A tryptophan near the end of a helix was the landmark of this site, offering a binder its broad aromatic face. It belonged to an Apea-like HEPN domain-containing protein from Mesorhizobium, and our starting point was a 69-residue minibinder. Every structure and binding outcome here came from computer prediction, with nothing measured.

The target sequence: MINPSHDAFPDESNLIGRMVIGYSELDIALCFIGGLALGQKWAVLDALHAIENEGTRLDVISRLIKHVMVARGQDAKFGEAIGALRYCKGVRNQYAHAQWIHINGMLMFTNPKDIPWKPDGQIHWKITSLALLKSQEAYFEYTRKCLMWLEASFSWLEEPLRWPEHMQQPPRQEPSLEQRGQPQS

The starting binder: SLEGMSEEDLKEIISEETDFAREVLSMFGDDIDDEFYEELLEQLRNFLLERFPEQEDFIDEQIDNLRER

In silico complex, binder last:
């Protein structure tokens, strides 16, 4: 049985779907950078995709190519891109594993790891909004652009210094907690 | 090696690079002003000319196609 909580929120559901599905593109883009940095592109891509855990794969790529990024003077930009990618992974995981409810015109969620599995436990629902989801999706697009810019820098792109002027980093937005769920009886 | 490559093979390599550049540029097309867009096209052109100096006409054709977008 599919929870109909999303039926009244088509625009929000579209944005959530884009983020849940779209994270794999960011992961693949990072793998391509790894392949270029190590110089054995297809062998590196094959080996990296033998690692099924996304977090482990990200950590392995970061460790393997850090010295290349330092030697190229790109370690700060690479670190920023990795941090952005970790934020996107966290957002995707929150929505991919969420339980959803619709109350009072709000689409809210929780994750099973945040449920107090005990008697009289309280669920602290997190509130979504169209504005929040648009900001988070814009951060996914920002992250994608960062990765594509880094990839191009291994080839034809000579001037990364213009990046900040043409690519505005969106804020890292988090959902608010719904306040009415506190039991003090 | 490059010495054994036909003119068609060289054009294919150039096309693969310009296809990647098209993806990068189209992703930023709305976020990059015209002056910066032209700077990126010049970087791409110089990169390709350095590696494939005998393919200038084909390279310029590819750059023109990117500019029209």
């Amino acid at each position: 049985m599919i929870n109909p909580s999303h039926d009244a929120f088509p625009d929000e559901s579209n944005l959530i779907g884009r983020m849940v599905i779209g994270y794999s593109e960011l992961d693949i883009a990072l793998c391509f950078i790894g392949g270029l940095a190590l110089g054995q592109k297809w062998a590196v891509l094959d080996a990296l995709h033998a690692i099924e855990n996304e977090g482990t794969r990200l950590d392995v790529i970061s460790r393997l190519i850090k010295h290349v990024m330092v030697a190229r003077g790109q370690d700060a930009k690479f670190g920023e891109a990795i941090g952005a990618l970790r934020y996107c992974k966290g957002v995707r995981n929150q929505y991919a594993h969420a339980q959803w409810i619709h109350i009072n015109g709000m689409l809210m969620f929780t994750n099973p790891k945040d449920i107090p599995w005990k008697p009289d436990g309280q669920i602290h629902w997190k509130i979504t909004s169209l504005a929040l989801l648009k900001s988070q999706e814009a951060y996914f697009e920002y992250t994608r652009k960062c990765l594509m810019w880094l990839e191009a820098s291994f080839s034809w792109l000579e001037e990364p210094l213009r990046w900040p002027e043409h690519m505005q980093q969106p804020p890292r937005q988090e959902p608010s907690l719904e306040q009415r769920g506190q039991p003090q009886s | 090696s490059l010495e054994g490559m036909s003119e068609e093979d060289l054009k294919e390599i150039i096309s693969e690079e310009t296809d990647f550049a098209r993806e990068v540029l189209s992703m930023f097309g709305d976020d990059i002003d015209d002056e910066f867009y032209e700077e990126l096209l010049e970087q791409l052109r110089n990169f390709l000319l350095e590696r494939f100096p005998e393919q200038e006409d084909f390279i310029d054709e590819q750059i023109d196609n990117l500019r029209e977008r």

That tryptophan was the target's W156, surrounded by the binder's E17, A21 and V24 from the first helix and L40, L44 and F47 from the second. Nearby, the target presented M148, W149, the charged R144 and K145, and a loop running from L157 to M167. Replacements were always in the binder, and each mutant was built on and compared with the current lead, initially the starting design.

We began with M27I+L40M+F47L. M27 had rested against the target's R144, K145 and M148, L40 against W149 and W156, and F47 against S155 and W156. Predicted binding was reduced, and no reliable bound arrangement emerged. All three side chains stayed hydrophobic, so shape may have mattered, though none could be singled out.

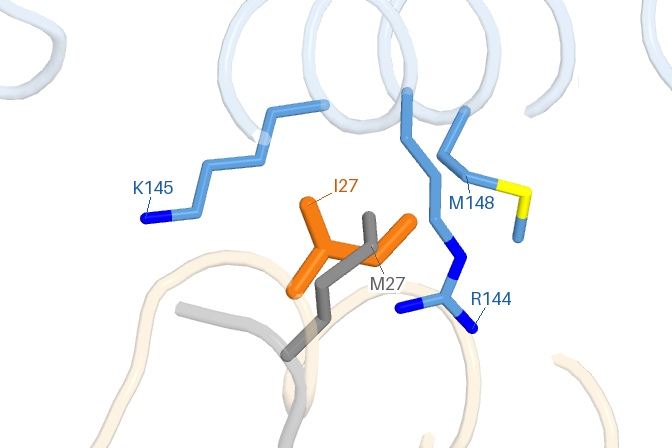
M27I, laid onto the earlier pose beside the target's R144, K145 and M148, with the old side chain gray, the new one orange and target residues blue. Dashes in these pictures mark polar contacts in a single prediction; some don't hold up in repeat predictions, and the text doesn't count them.

F28I replaced a ring that lay against the target's K145, W149 and M167. This reduced predicted binding and left the binder's placement uncertain. A shorter, branched side chain probably could not fill the space the flat ring had occupied.

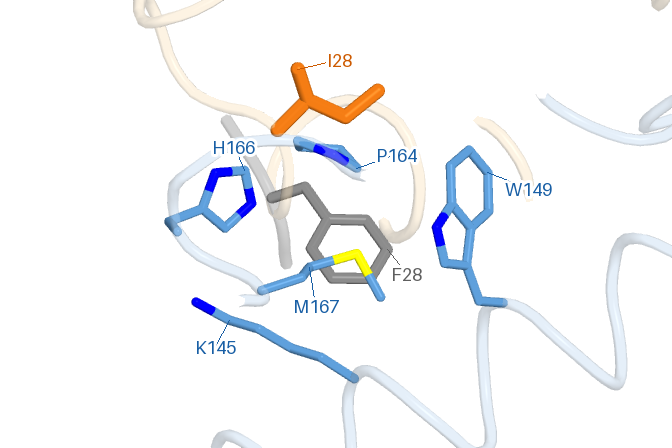
F28I with the target's K145, W149, P164, H166 and M167.

In E39W, the outgoing glutamate had formed a salt bridge with the target's R162. Predicted binding was reduced, again without a trustworthy pose. Losing the charge pair or accommodating a bulky indole could have been responsible.

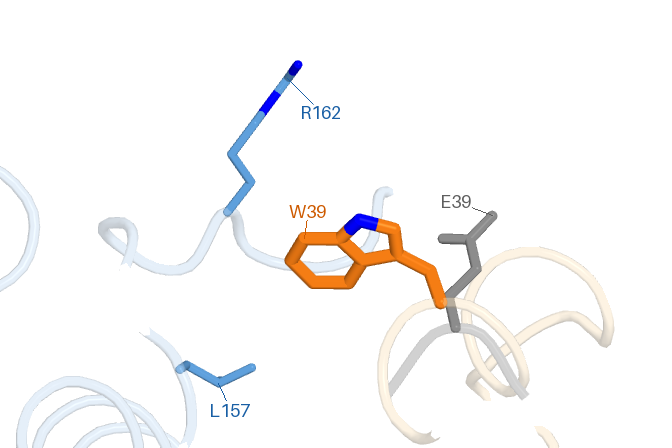
E39W near the target's L157 and R162.

L44I changed a second-helix leucine that touched the target's W156. The mutant showed improved predicted binding and became the current lead. I44 still met W156, while the binder's E17 lost its contact with that ring. The contacts offered no clear explanation for the gain.

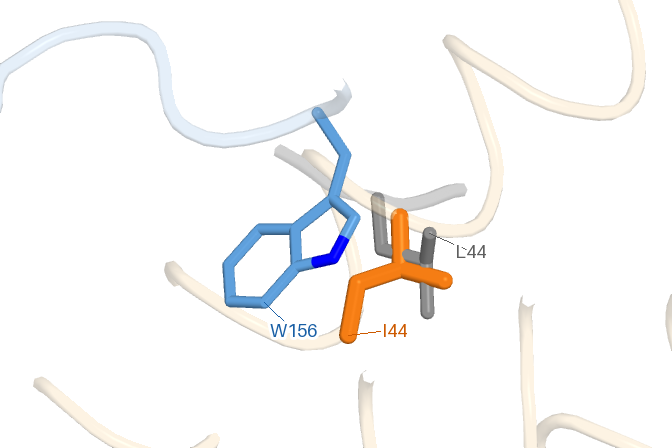
L44I beside the target's W156.

F28Y added a hydroxyl to the ring that had started out against the target's K145, W149 and M167. Predicted binding improved, and Y28 joined I44 in the current lead. The pose shifted, with Y28 hydrogen bonding to W149 and the backbone of R162 while lying against R162 and P164. The binder's V24 gained contact with M148 and A152, although E17 lost its hydrogen bond to S155 and D31 its salt bridge to K145. Tyrosine probably suited this spot because it kept the ring that isolated replacement with isoleucine had removed, and added a polar anchor.

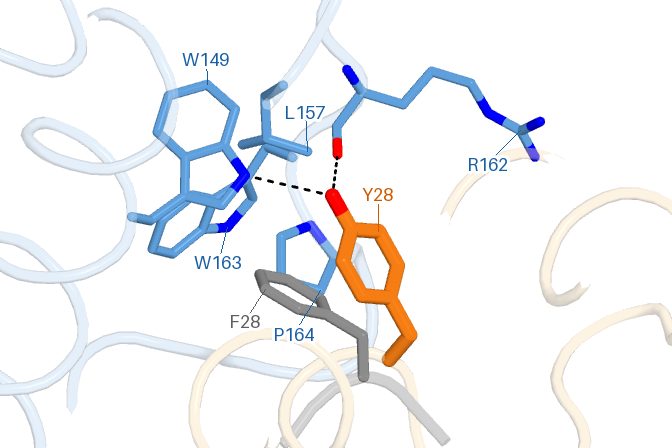
F28Y, with the old binder laid onto the new pose, among the target's W149, L157, R162, W163 and P164.

Next came F20I+E23K+F36K. F20 had covered the target's M148, E151 and A152, and F36 leaned on R162. E23 touched M148 and formed a salt bridge with R144, despite sitting near the negative E141. Together, these replacements reduced predicted binding. I20 no longer reached A152, K23 put a positive charge beside R144, and K36 only grazed L161. Thinner packing and repulsion may both have contributed.

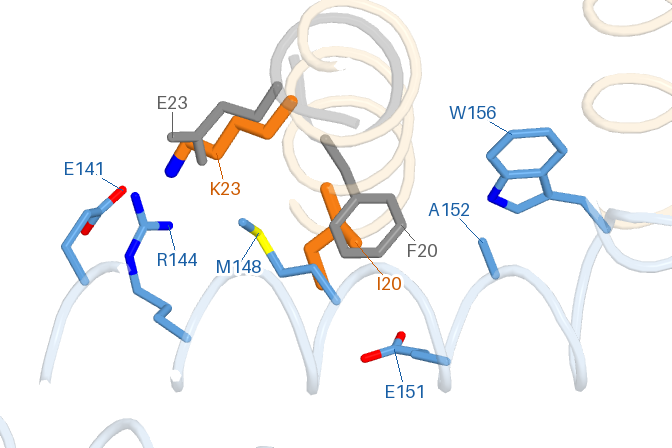
F20I and E23K near the target's E141, R144, M148, E151, A152 and W156.

A21S+E23F+P53G involved an alanine against the target's W156, the glutamate paired with R144, and a loop proline with no consistent target contact. Predicted binding was sharply reduced, and the complex could not be modelled with confidence. A polar group facing W156, the missing salt bridge and a looser loop were all possible causes.

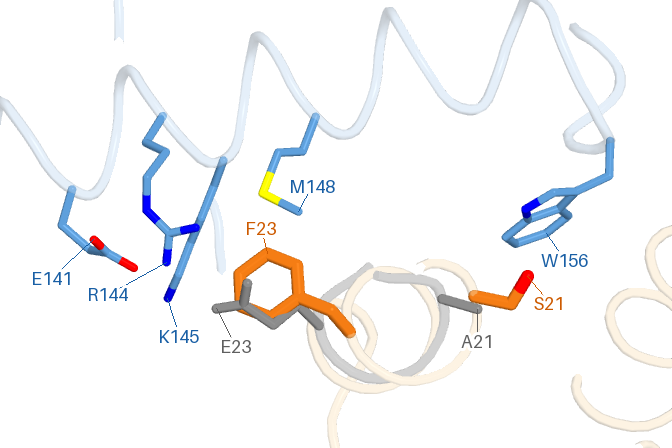
E23F and A21S with the target's E141, R144, K145, M148 and W156.

Q43N shortened a glutamine that lay against the target's E158 and hydrogen bonded to its backbone. Predicted binding was essentially unchanged, so the current lead kept Q43. The asparagine instead touched W156 and bonded to its backbone, while the binder's L25 reached W156 and L40 reached L157. One set of contacts seemed to have been traded for another of similar worth.

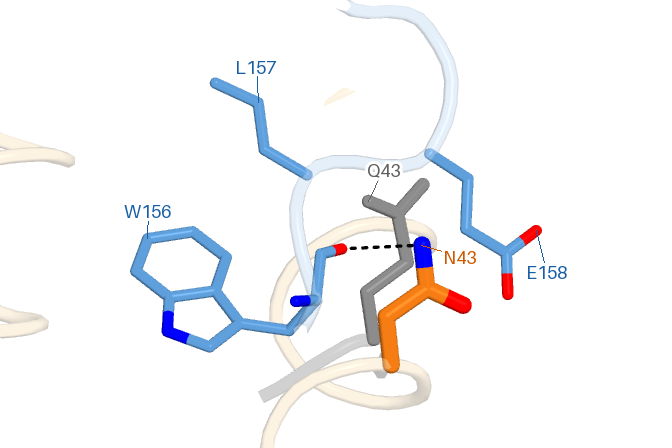
Q43N beside the target's W156, L157 and E158.

In F20L+M27D+F47M, the outgoing phenylalanines had covered the target's M148, E151 and A152 (F20) and S155 and W156 (F47). M27 by then lay among K145, M148, P164 and M167. The result was greatly reduced predicted binding, with no dependable pose. Removing two rings and putting a charge in largely nonpolar surroundings were plausible costs that could not be separated.

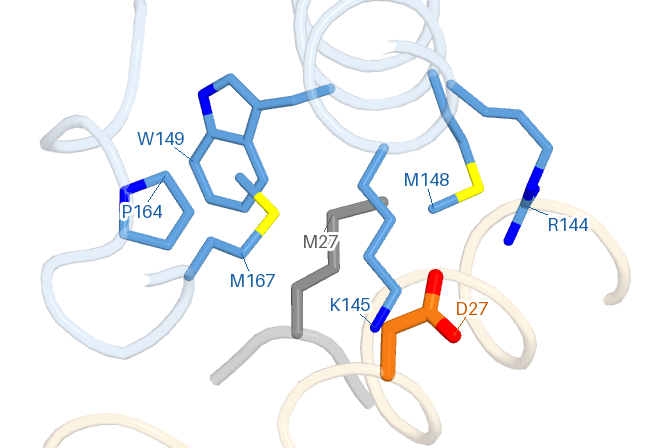
M27D among the target's R144, K145, M148, W149, P164 and M167.

For D31I+F36R+Q43Y, the old D31 only brushed the target's H166, F36 rested on R162, and Q43 held the backbone of E158. Predicted binding was reduced. I31 skimmed P164 and H166, R36 formed a salt bridge with E159, and Y43 lay against W156 and E158 without the backbone hydrogen bond. That loss may have mattered, and even a further salt bridge, from the binder's E23 to K145, did not rescue the combination.

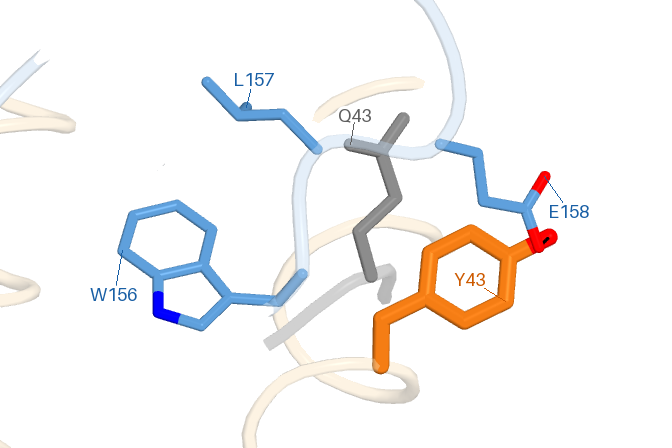
Q43Y with the target's W156, L157 and E158.

E23F+M27Y+Q43K replaced the partner of the target's R144, the methionine between M148 and M167, and the glutamine bonded to E158. This combination reduced predicted binding severely and gave no credible placement. Two new rings on neighboring helical turns may have crowded the interface, on top of the lost salt bridge.

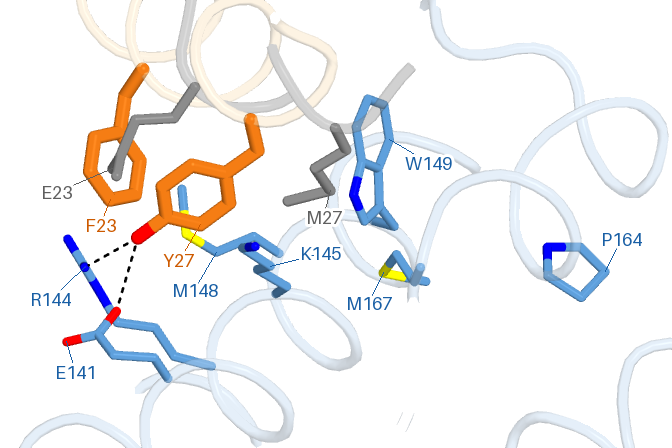
M27Y and E23F near the target's E141, R144, K145, M148, W149, P164 and M167.

Then came Y28H+F36W+L40F. Y28 had hydrogen bonded to the target's W149 and R162, F36 lay against R162, and L40 lightly touched W156 and L157. Predicted binding was much reduced. The binder adopted a different pose, with H28 against M148, W36 spread across K145, M148, W149, A152 and M167, and F40 against W149, A152, W156 and L161. The new rings packed extensively, but apparently could not make up for losing the arrangement that tyrosine had anchored.

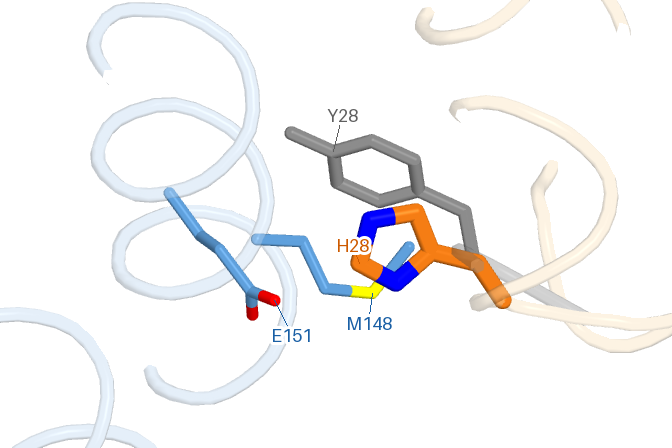
Y28H, with the old binder laid onto the new pose, near the target's M148 and E151.

E23R reversed the charge of the glutamate that paired with the target's R144 and touched M148. On its own, it greatly reduced predicted binding. R23 hardly met M148, the binder's F20 and V24 lost that methionine too, and M27 lost P164, although E17 regained its bond to S155. Despite the nearby E141, the position seemed to need a partner for R144, consistent with the lysine and phenylalanine combinations.

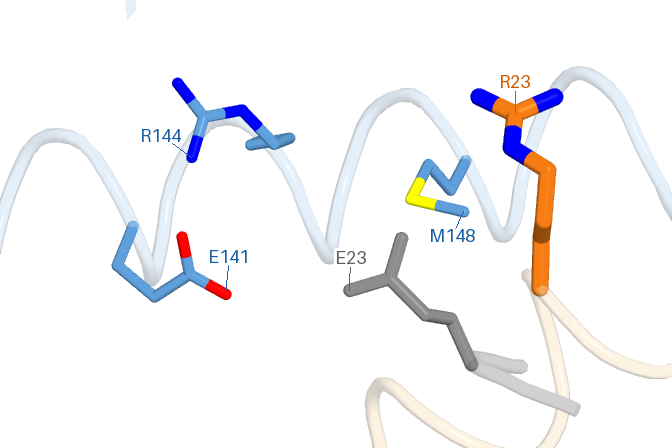
E23R beside the target's E141, R144 and M148.

Q43W put an indole in place of the amide bonded to the backbone of the target's E158. Predicted binding was reduced. W43 lay along L157, E158 and E159 but made no hydrogen bond. Taken with the asparagine result, this suggested that gripping the backbone here mattered more than covering surface.

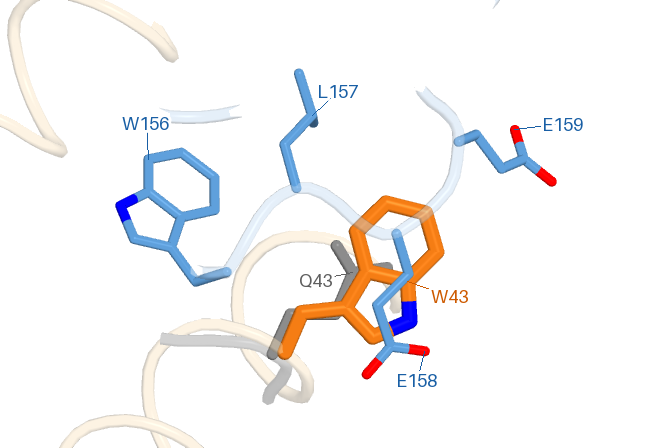
Q43W along the target's W156, L157, E158 and E159.

D31R swapped a loop aspartate, in slight contact with the target's H166, for a long, positive side chain. The replacement reduced predicted binding. R31 settled against H166, but the binder's M27 lost contact with P164, perhaps an unfavorable exchange.

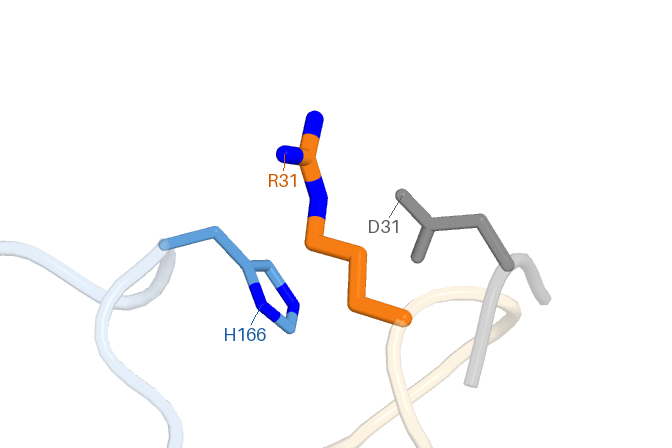
D31R next to the target's H166.

In D31R+F36Q+Q43N, the outgoing residues had brushed the target's H166, leaned on R162 and bonded to E158, respectively. Predicted binding improved, making this the current lead. R31 now hydrogen bonded to H166, Q36 just grazed L161, and N43 bonded to both E158 and the backbone of W156. The binder's L25, Y28 and L40 gained contacts with W156, L161 and L157, respectively, while M27 again lost P164. Since D31R alone had reduced predicted binding and Q43N alone had left it unchanged, the gain presumably came from F36Q, never tested alone, or from the replacements acting together.

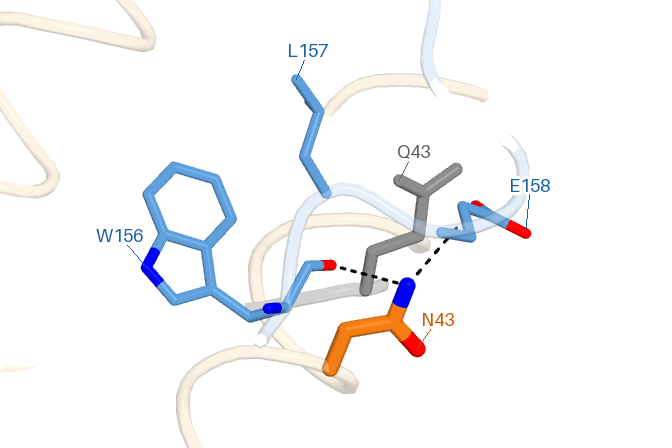
Q43N in the triple mutant, with the target's W156, L157 and E158.

That mutant was the best design overall, carrying F28Y+D31R+F36Q+Q43N+L44I. Its interface was modelled with confidence, and its predicted binding was greatly improved over the start.

The final binder: SLEGMSEEDLKEIISEETDFAREVLSMYGDRIDDEQYEELLENIRNFLLERFPEQEDFIDEQIDNLRER

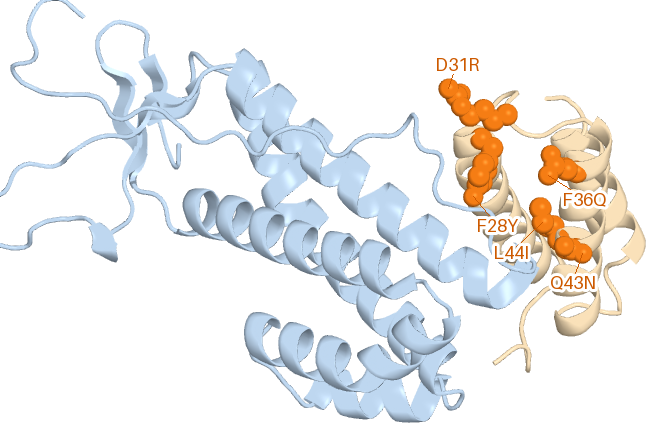
The whole final complex, with the target pale blue, the binder pale orange and side chains that differ from the start as orange spheres.

So what did this target want? The predictions favored a nonpolar cradle for its W156, formed by the binder's A21, V24, L25, I44 and F47, with F20 over M148 and M27 reaching toward M167. Apart from I44, the support for those identities came from contacts and combined replacements. Single replacements argued more directly for tyrosine at binder position 28, bonding to W149 and the target's loop backbone, for glutamate at 23 opposite R144, and for an amide at 43 that could reach the backbone around W156 and E158. Arginine at 31 was favored only alongside Q36 and N43.

The predictions disfavored a positive charge at binder position 23, isoleucine in place of the ring at 28, and tryptophan at 39 or 43. Across this site, they favored close nonpolar packing secured by well-placed polar bonds over added bulk.